# Reading a Helical Binder Against an Anti-Sigma Factor

## The surface the binder covers

The binder, an 84-residue minibinder, lies across a patch of an anti-sigma factor from an Actinomycetota bacterium. The patch is made mostly of helices, with a short loop at one edge. Anti-sigma factors hold sigma factors back from switching on transcription. Structures and binding verdicts alike are computed here; no experiment stands behind any of them.

Target sequence: MDSTVSFKIPAKREFVGLVRLAVGGLSQVTSFDVDTVEDLKLVMSEICTSMINSSPDEDTDMSFSFRLDKSELTIEIDSIEAVNELVSATSSEWSEATHDKYGLSIIMALMDKVELVSDGKGHSVLRLKKFF

Starting binder sequence: GDDEYDRLFDRLDELLDRLASSASGNVAAVYREAEADLRSLRRAFYKMRRSGREPSLAIAVAFILRAMKRLFEEVRERQRRERQ

Folding the sequences together gives this model.
Amino acid sequence: MDSTVSFKIPAKREFVGLVRLAVGGLSQVTSFDVDTVEDLKLVMSEICTSMINSSPDEDTDMSFSFRLDKSELTIEIDSIEAVNELVSATSSEWSEATHDKYGLSIIMALMDKVELVSDGKGHSVLRLKKFF
Amino acid sequence: GDDEYDRLFDRLDELLDRLASSASGNVAAVYREAEADLRSLRRAFYKMRRSGREPSLAIAVAFILRAMKRLFEEVRERQRRERQ
Repeated sequence: MDSTVSFKIPAKREFVGLVRLAVGGLSQVTSFDVDTVEDLKLVMSEICTSMINSSPDEDTDMSFSFRLDKSELTIEIDSIEAVNELVSATSSEWSEATHDKYGLSIIMALMDKVELVSDGKGHSVLRLKKFF
Repeated sequence: GDDEYDRLFDRLDELLDRLASSASGNVAAVYREAEADLRSLRRAFYKMRRSGREPSLAIAVAFILRAMKRLFEEVRERQRRERQ
């Protein structure tokens, strides 16, 4: 079975809770344990924060794609600005002045795969995977 | 493991549990969400440590303070929405 759920929501702090609820709902159709569901919620909160911080325009949306198949959950984020924010924050150097850059490190620690995928049109997608 | 990290996370978990227990309704729910996030952050730091990328204690504290700031802002927002 291969199912995809997508949404587009305003890039505003008050909608982060909606994303967290969606992760909780998706988990009911998976074999993920409670710890994994908690981890996914934190990961999505960090991604939303990055998308909000990189969106200076209040009319900006954030878009998510969740794909379930037999072996894994795949999450795709289609925002070059959010991807650049996360990548820039992990430039291998860390100090007290760069503590905001640990968002991608948290995501990389909690997800099974984190990939930056080019679509061949100069557009980049951040792809996250969590295996069942 | 790292006894400093464990002590920090244990104390923060105890604090949030007290806050959730003494709060009511929607505020208690916010504190419980914060407890879940703290557990996930602890798992992330453990995994970073195993990969040789463990953050310093000062960095861990900075992340926790950021989370507490978001928590405080969310509590104020729910209180404002309950006023009509």

The target's patch mixes three kinds of surface. Basic residues R13 and R20 sit near acidic D35, E38, D39 and E46. L42, I106, A109 and L110 offer greasy ground. W94, H99, D100 and Y102 form an edge that is partly aromatic.

The starting binder meets this patch with helices 2 and 3 and the loop between them. On helix 2, E33 and D37 pair with target R20, while R39 and R43 face the target's acids. On helix 3, F63 rests against target Y102 and I106, and R66 pairs with target E46 and D100.

Each candidate below makes four replacements in the reference, the best design so far. A candidate predicted to bind better becomes the new reference with all four; otherwise none is kept.

## Helix 2 along R20, the acids and L42

Compare the R43M, R53S, R70Y, E73Y variant with the reference: which is predicted to bind the target more tightly?

Result: The reference does, by a large predicted margin. On helix 2, R43 forms salt bridges with target D35, E38 and D39; M43 makes no lasting contact. On helix 3, Y70 gains L42, S45 and E46, and Y73 leans on R13, but the binder shifts and its R39 loses its salt bridge with E38. S53, in the loop, touches nothing. A likely reason is that uncharged methionine cannot answer three acids.

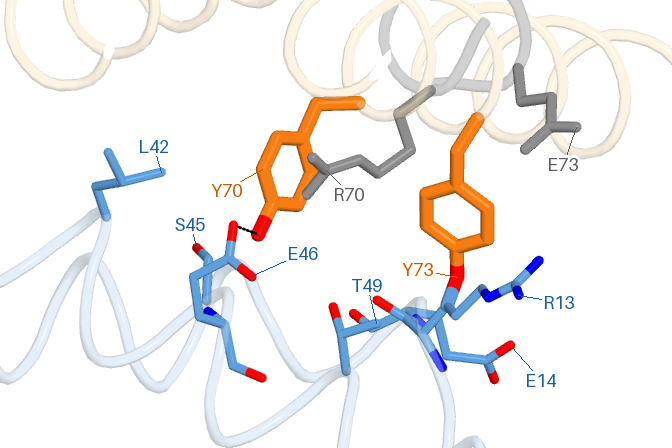
Close-up of R70Y and E73Y with target residues R13, E14, L42, S45, E46 and T49; old side chains are gray, new ones orange and target residues blue. These views use one predicted model apiece and draw its polar contacts as dashes; some don't hold up in repeat predictions, and the text doesn't count them.

Does the E33L, A62T, F63L, R66Q variant retain less predicted affinity for the target than the reference?

Result: No, it is predicted to retain about the same, and the reference stays. L33 gives up the salt bridge from helix 2 to target R20. On helix 3, Q66 trades its charge pairs with E46 and D100 for contact with H99, L63 swaps I106 for W94 while keeping Y102, and T62 only grazes H99. Small new contacts elsewhere, such as the binder's L41 on L42, may offset the losses.

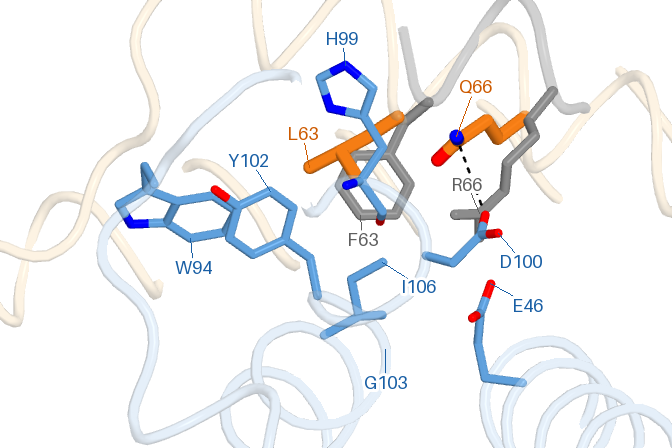
Close-up of R66Q and F63L with target residues E46, W94, H99, D100, Y102, G103 and I106.

Could E33D, S40A, L41Y and E74D together give the binder a tighter predicted hold on the target?

Result: Yes, a tighter predicted hold, and all four become part of the reference. On helix 2, D33 keeps the salt bridge with target R20. A40 loses the hydrogen bonds S40 made to E38 and D39 but still rests on D39 and L42. Y41 keeps I106 and adds L42 and a hydrogen bond to E46. On helix 3, D74 gains a salt bridge with R13. Tyrosine's mix of aromatic ring and polar group probably suits a spot between greasy and acidic residues, though no replacement is tested alone.

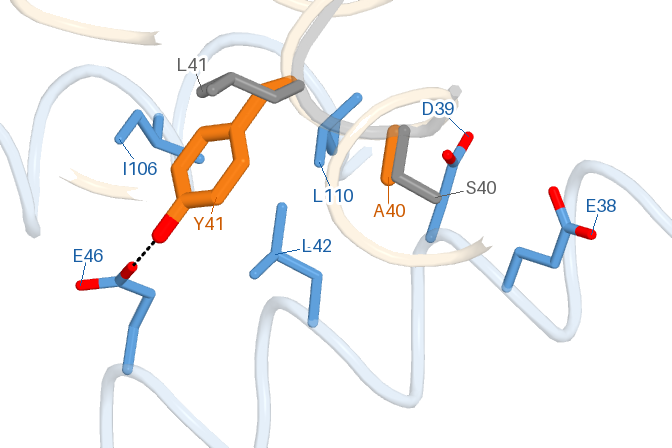
Close-up of S40A and L41Y with target residues E38, D39, L42, E46, I106 and L110.

## The E46 and R13 side of helix 3

Compare the Y41Q, M48E, E73T, E77D variant with the reference: which is predicted to hold the target more tightly?

Result: The reference does, and the predicted gap is large. The variant has no reliable modelled placement, so only the old contacts can be read. On helix 2, Y41 touches target L42, I106 and E46, while M48 lightly meets A109. On helix 3, E73 forms a salt bridge with R13, and E77 lies against R13 but close to acidic E14. T73 has no charge to offer R13, which may contribute.

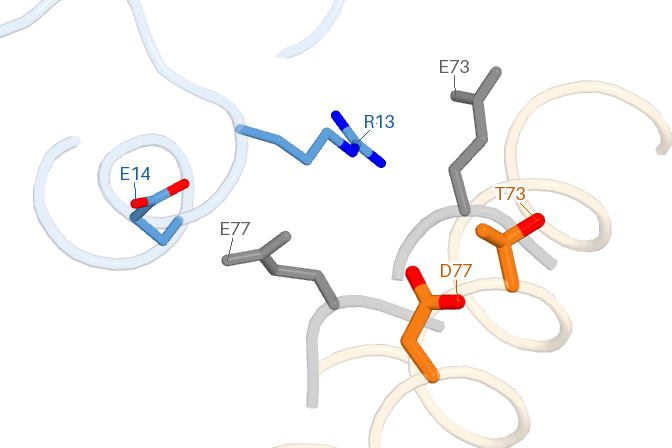
Close-up of E77D and E73T, laid onto the earlier design's pose, with target residues R13 and E14.

Does the A40R, A58N, R66W, E77K variant retain less predicted affinity than the reference?

Result: Yes, far less is predicted. Again the model cannot settle on a bound arrangement. In the reference, A40 on helix 2 sits against target D39 and L42. On helix 3, R66 pairs with E46 and hydrogen-bonds to the backbone of H99, E77 lies along R13, and A58 touches nothing lasting. One plausible factor is size: arginine is much bulkier than the alanine that fits at position 40.

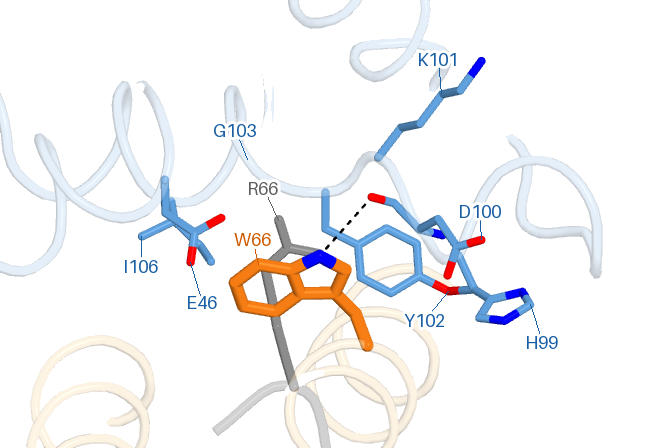
Close-up of R66W with target residues E46, H99, D100, K101, Y102, G103 and I106.

Could D37L, A58L, R66N and R70Y give the binder a tighter predicted hold?

Result: No, a much looser hold is predicted, with no dependable position for the variant. D37 on helix 2 normally forms a salt bridge with target R20 and rests on L42. On helix 3, R66 and R70 both pair with E46, and R70 also reaches S45 and T49; A58 is a bystander. Leucine at 37 can still be greasy toward L42 but cannot pair with R20, a probable cost.

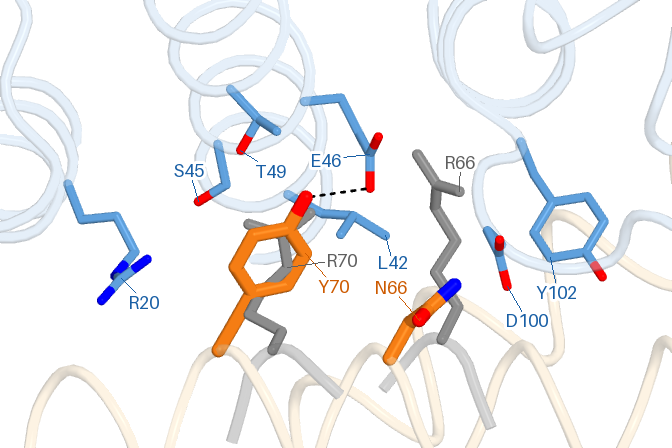
Close-up of R70Y and R66N with target residues R20, L42, S45, E46, T49, D100 and Y102.

Compare the D37E, A40S, R43K, R70S variant with the reference: which is predicted to bind more tightly?

Result: The reference, by a wide predicted margin. This is notable because E37 and K43 keep the charges that face target R20 and the acids D35, E38 and D39, and S40 restores the starting residue. The clearest chemical change is on helix 3, where S70 lacks the charge that R70 offers E46; this may matter. With no trustworthy pose, the contacts cannot settle it.

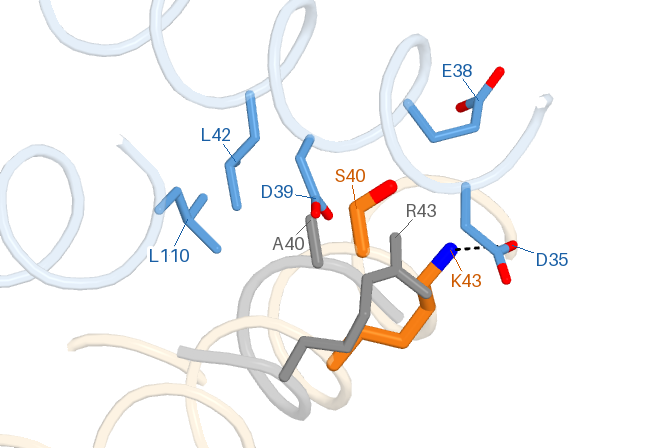
Close-up of R43K and A40S with target residues D35, E38, D39, L42 and L110.

Does the R43M, A44L, I59M, R70K variant keep less predicted affinity than the reference?

Result: Yes, much less is predicted, and the variant's placement is unclear. On helix 2, R43 normally bridges to target D35, E38 and D39, and A44 lies on L110. On helix 3, I59 covers Y102, and R70 pairs with E46 despite sitting near the equally positive R13. As K70 keeps its charge, the charge lost at M43 is the likelier problem.

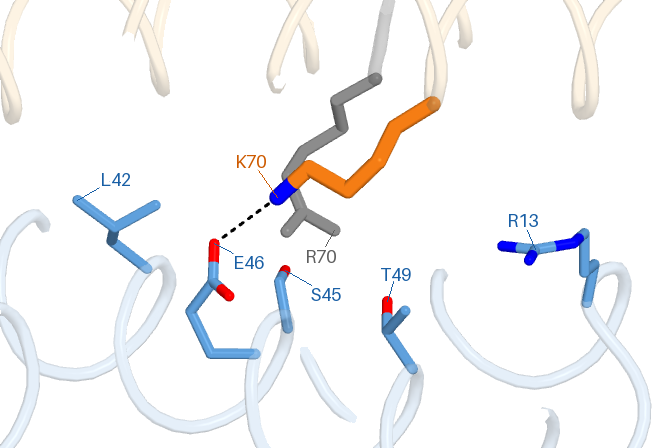
Close-up of R70K with target residues R13, L42, S45, E46 and T49.

## The Y102 corner and its neighbours

Could A36S, L57R, A62E and E77I give the binder a tighter predicted hold on the target?

Result: Yes, a tighter hold is predicted, and all four join the reference. S36 on helix 2 stays against target E38, as A36 did. On helix 3, R57 meets nothing, E62 keeps Y102 but leaves H99, and I77 still covers R13. The binder's I59 loses Y102, so the gain is not simply a matter of more contacts. I77 does remove a negative charge from beside E14, which may help.

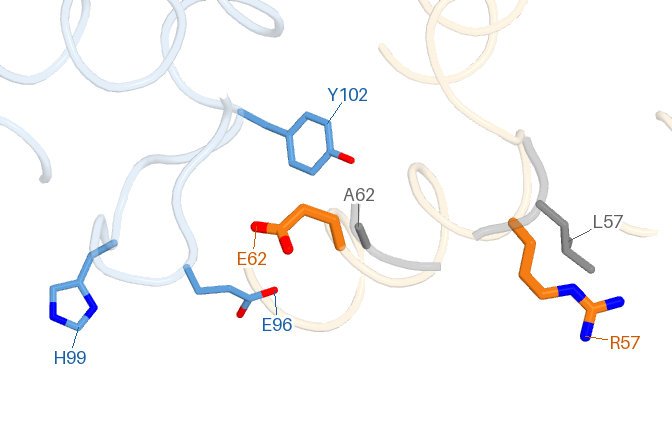
Close-up of A62E and L57R with target residues E96, H99 and Y102.

Compare the K47L, F63Y, K69L, E73Q variant with the reference: which is predicted to grip the target better?

Result: The reference does, by a plain predicted margin. L47 on helix 2 still covers target A109 but loses K47's hydrogen bond to that residue's backbone. On helix 3, Y63 keeps Y102 and I106 and even gains a hydrogen bond to E46, while L69, like K69, touches nothing. Q73 loses the salt bridge with R13, and the binder's E54 and E62 both leave Y102. Losing the charge at 73 probably contributes.

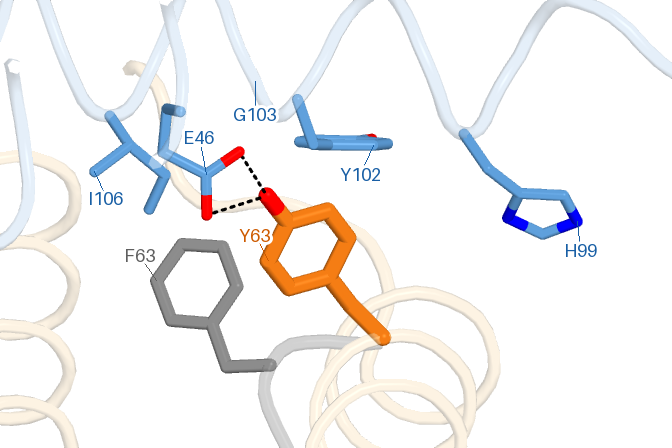
Close-up of F63Y with target residues E46, H99, Y102, G103 and I106.

Does the R39A, Y41H, F63L, K69G variant retain less predicted affinity than the reference?

Result: Yes, far less is predicted. On helix 2, A39 only brushes target E38, where R39 forms a salt bridge, and H41 keeps L42 but drops I106 and E46. On helix 3, L63 holds Y102 without I106, and G69 replaces a residue that made no contact. Small, uncharged alanine cannot pair with E38, a likely part of the loss.

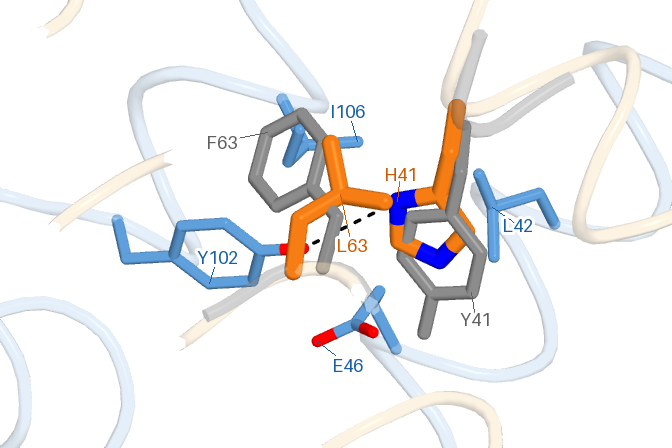
Close-up of Y41H and F63L with target residues L42, E46, Y102 and I106.

Could A40V, M48S, E54Q and E62D tighten the predicted hold on the target?

Result: No, the hold is predicted to be much looser. V40 on helix 2 actually touches more, adding target E38 and L110 to D39 and L42. But S48 loses Y102 and S105, and Q54 in the loop loses its hydrogen bond and contact with Y102. D62 on helix 3 moves from Y102 to W94 and H99. Serine is smaller and more polar than methionine, so it probably covers this corner poorly.

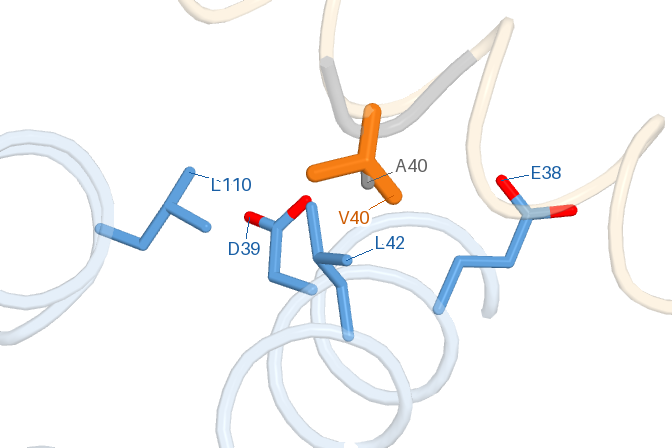
Close-up of A40V with target residues E38, D39, L42 and L110.

Compare the D37M, A44P, M48V, E54D variant with the reference: which is predicted to bind the target more tightly?

Result: The reference does, with a large predicted advantage. No new contacts can be trusted for the variant. What is at stake on helix 2 is D37's salt bridge with target R20, A44's contact with L110 and M48's cover over Y102 and S105; in the loop, E54 hydrogen-bonds to Y102. M37 has no charge for R20, one likely cost among several possible ones.

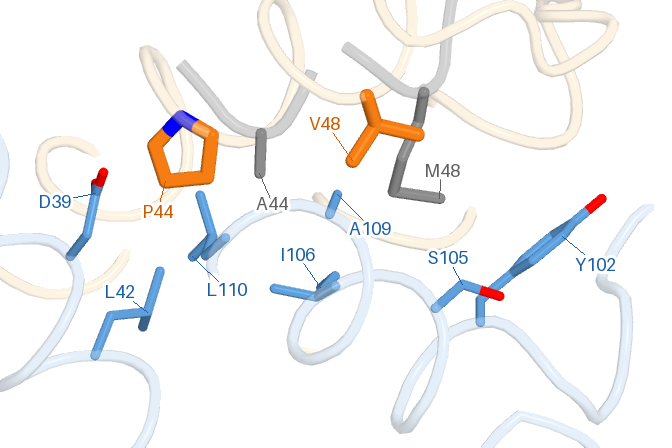
Close-up of A44P and M48V with target residues D39, L42, Y102, S105, I106, A109 and L110.

## Charged rows on both helices

Does the Y41R, R66Q, D74T, R81V variant retain less predicted affinity than the reference?

Result: Yes, far less is predicted. R41 on helix 2 forms a salt bridge with target E46 and keeps L42, but loses I106. On helix 3, Q66 hydrogen-bonds to the backbone of H99 yet gives up E46, D100 and I106. T74 loses its salt bridge with R13, and V81 loses a faint touch on E14. The new charge pair at 41 apparently does not make up for those lost at 66 and 74.

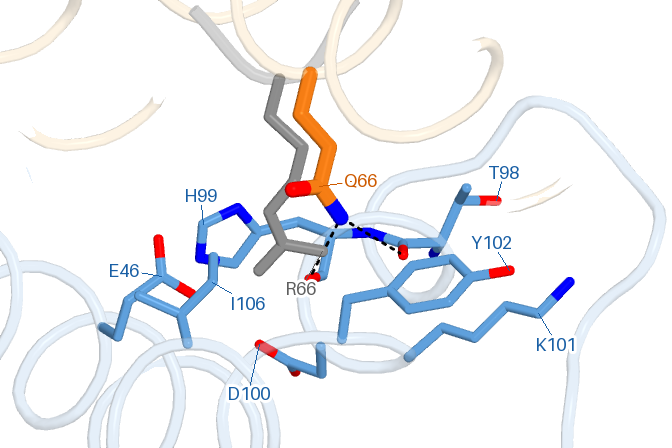
Close-up of R66Q with target residues E46, T98, H99, D100, K101, Y102 and I106.

Could D33K, D37N, R43D and A58T give the binder a tighter predicted hold?

Result: No, a far looser hold is predicted, and the model finds no convincing pose. On helix 2, D33 and D37 both pair with target R20, and R43 with D35, E38 and D39. K33 would bring positive charge toward R20, and D43 negative charge toward three acids, so repulsion is a reasonable explanation. A58 on helix 3 had only a faint contact with Y102.

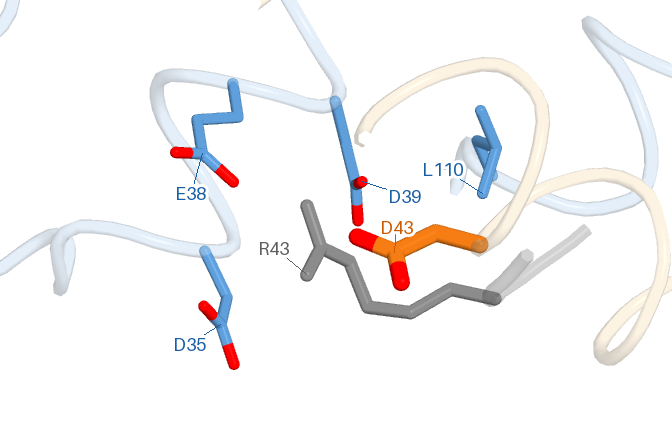
Close-up of R43D, laid onto the earlier design's pose, with target residues D35, E38, D39 and L110.

Compare the D33A, R39F, R43M, F63L variant with the reference: which is predicted to bind more tightly?

Result: The reference, by a large predicted margin. The variant's pose is too uncertain to read. Three charged residues on helix 2 become neutral: D33, which pairs with target R20; R39, which pairs with E38; and R43, which pairs with D35, E38 and D39. F63 on helix 3 rests on Y102 and I106. The combined loss of charge is the likeliest reason.

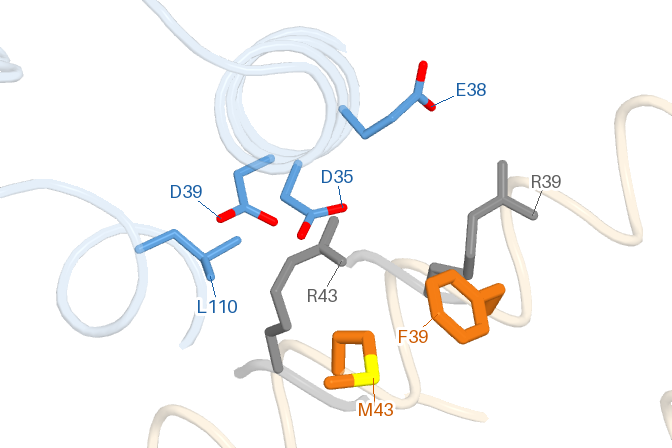
Close-up of R43M and R39F with target residues D35, E38, D39 and L110.

Does the S36Y, A40V, K69H, I77Y variant hold on to less predicted affinity than the reference?

Result: Yes, much less is predicted. On helix 2, Y36 still meets target E38, and V40 again spreads over E38, D39, L42 and L110. On helix 3, Y77 leaves R13 to contact and hydrogen-bond E14, while H69 touches nothing. Elsewhere the binder's R39 loses its salt bridge with E38, and M48 leaves Y102. The bulkier side chains on helix 2 may disturb their neighbours.

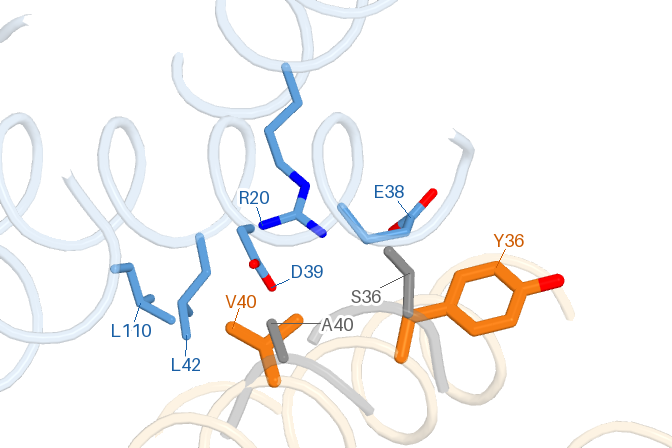
Close-up of A40V and S36Y with target residues R20, E38, D39, L42 and L110.

Could D6R, S56N, E62D and E73Q give the binder a tighter predicted hold on the target?

Result: No, the hold is predicted to be plainly looser. R6 on helix 1 and N56 on helix 3 make no contact, as before. D62 stays on target Y102, but Q73 only skims R13, where E73 forms a salt bridge. K47 also loses its hydrogen bond to the backbone of A109. Neutral glutamine cannot replace the charge pair at 73, a likely contributor.

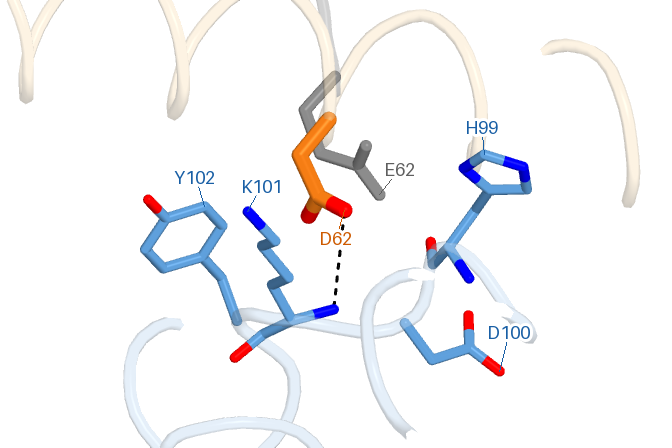
Close-up of E62D with target residues H99, D100, K101 and Y102.

Compare the D37E, R39I, E62A, F63Y variant with the reference: which is predicted to bind the target more tightly?

Result: The reference does, again by a large predicted margin, and the variant cannot be placed with confidence. E37 keeps the negative charge facing target R20, but I39 cannot form R39's salt bridge with E38, which may be costly. On helix 3, E62 rests on Y102, and F63 on Y102 and I106; A62 restores the starting residue.

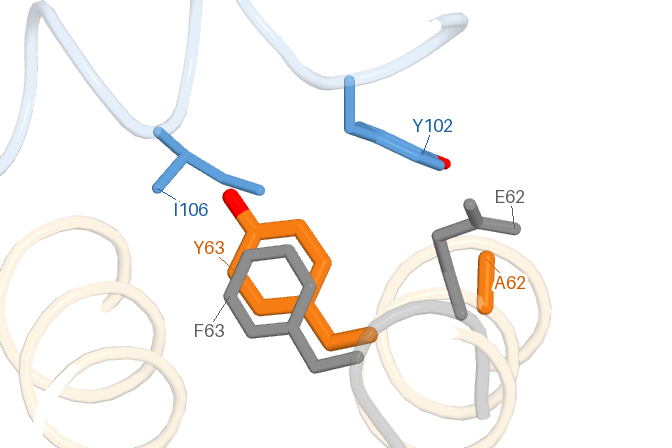
Close-up of F63Y and E62A, laid onto the earlier design's pose, with target residues Y102 and I106.

## The best design overall

The best design is the reference formed by A36S, L57R, A62E and E77I on top of E33D, S40A, L41Y and E74D. It is predicted to bind far better than the starting binder.

Final binder sequence: GDDEYDRLFDRLDELLDRLASSASGNVAAVYRDAESDLRAYRRAFYKMRRSGREPSRAIAVEFILRAMKRLFEDVRIRQRRERQ

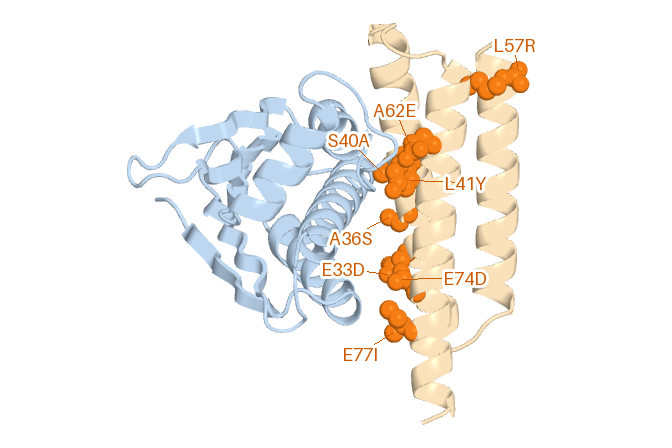
The whole final complex, with the target pale blue, the binder pale orange and the side chains that differ from the start shown as orange spheres.

## What this target wants from a binder

Every candidate changes four residues at once, so these lessons are what the predictions favor, not proof about single positions.

Matched charge carries much of helix 2. The predictions favor acids at 33 and 37 facing target R20, and arginines at 39 and 43 facing D35, E38 and D39. Every candidate that changes 37, 39 or 43 is predicted far worse, including those with the charge-keeping D37E and R43K. Position 33 is less clear: E33L came with a tie, D33K and D33A with large losses.

Between those charges, the predictions favor a small alanine at 40, tyrosine at 41 over target L42, I106 and E46, and methionine at 48 near Y102. More contact is not enough: V40 touches more of the target in two candidates predicted far worse.

On helix 3, acids at 73 and 74 suit target R13, and arginines at 66 and 70 suit E46. R66Q came once with a tie, so its cost depends on context. Phenylalanine at 63 covers Y102 and I106; leucine and tyrosine there never came with a gain. Isoleucine at 77 came with a gain, while aspartate, lysine and tyrosine came with large losses.

What to avoid, then, is neutralizing or reversing the charged rows, adding bulk at 40, and trading away the cover over Y102 and I106.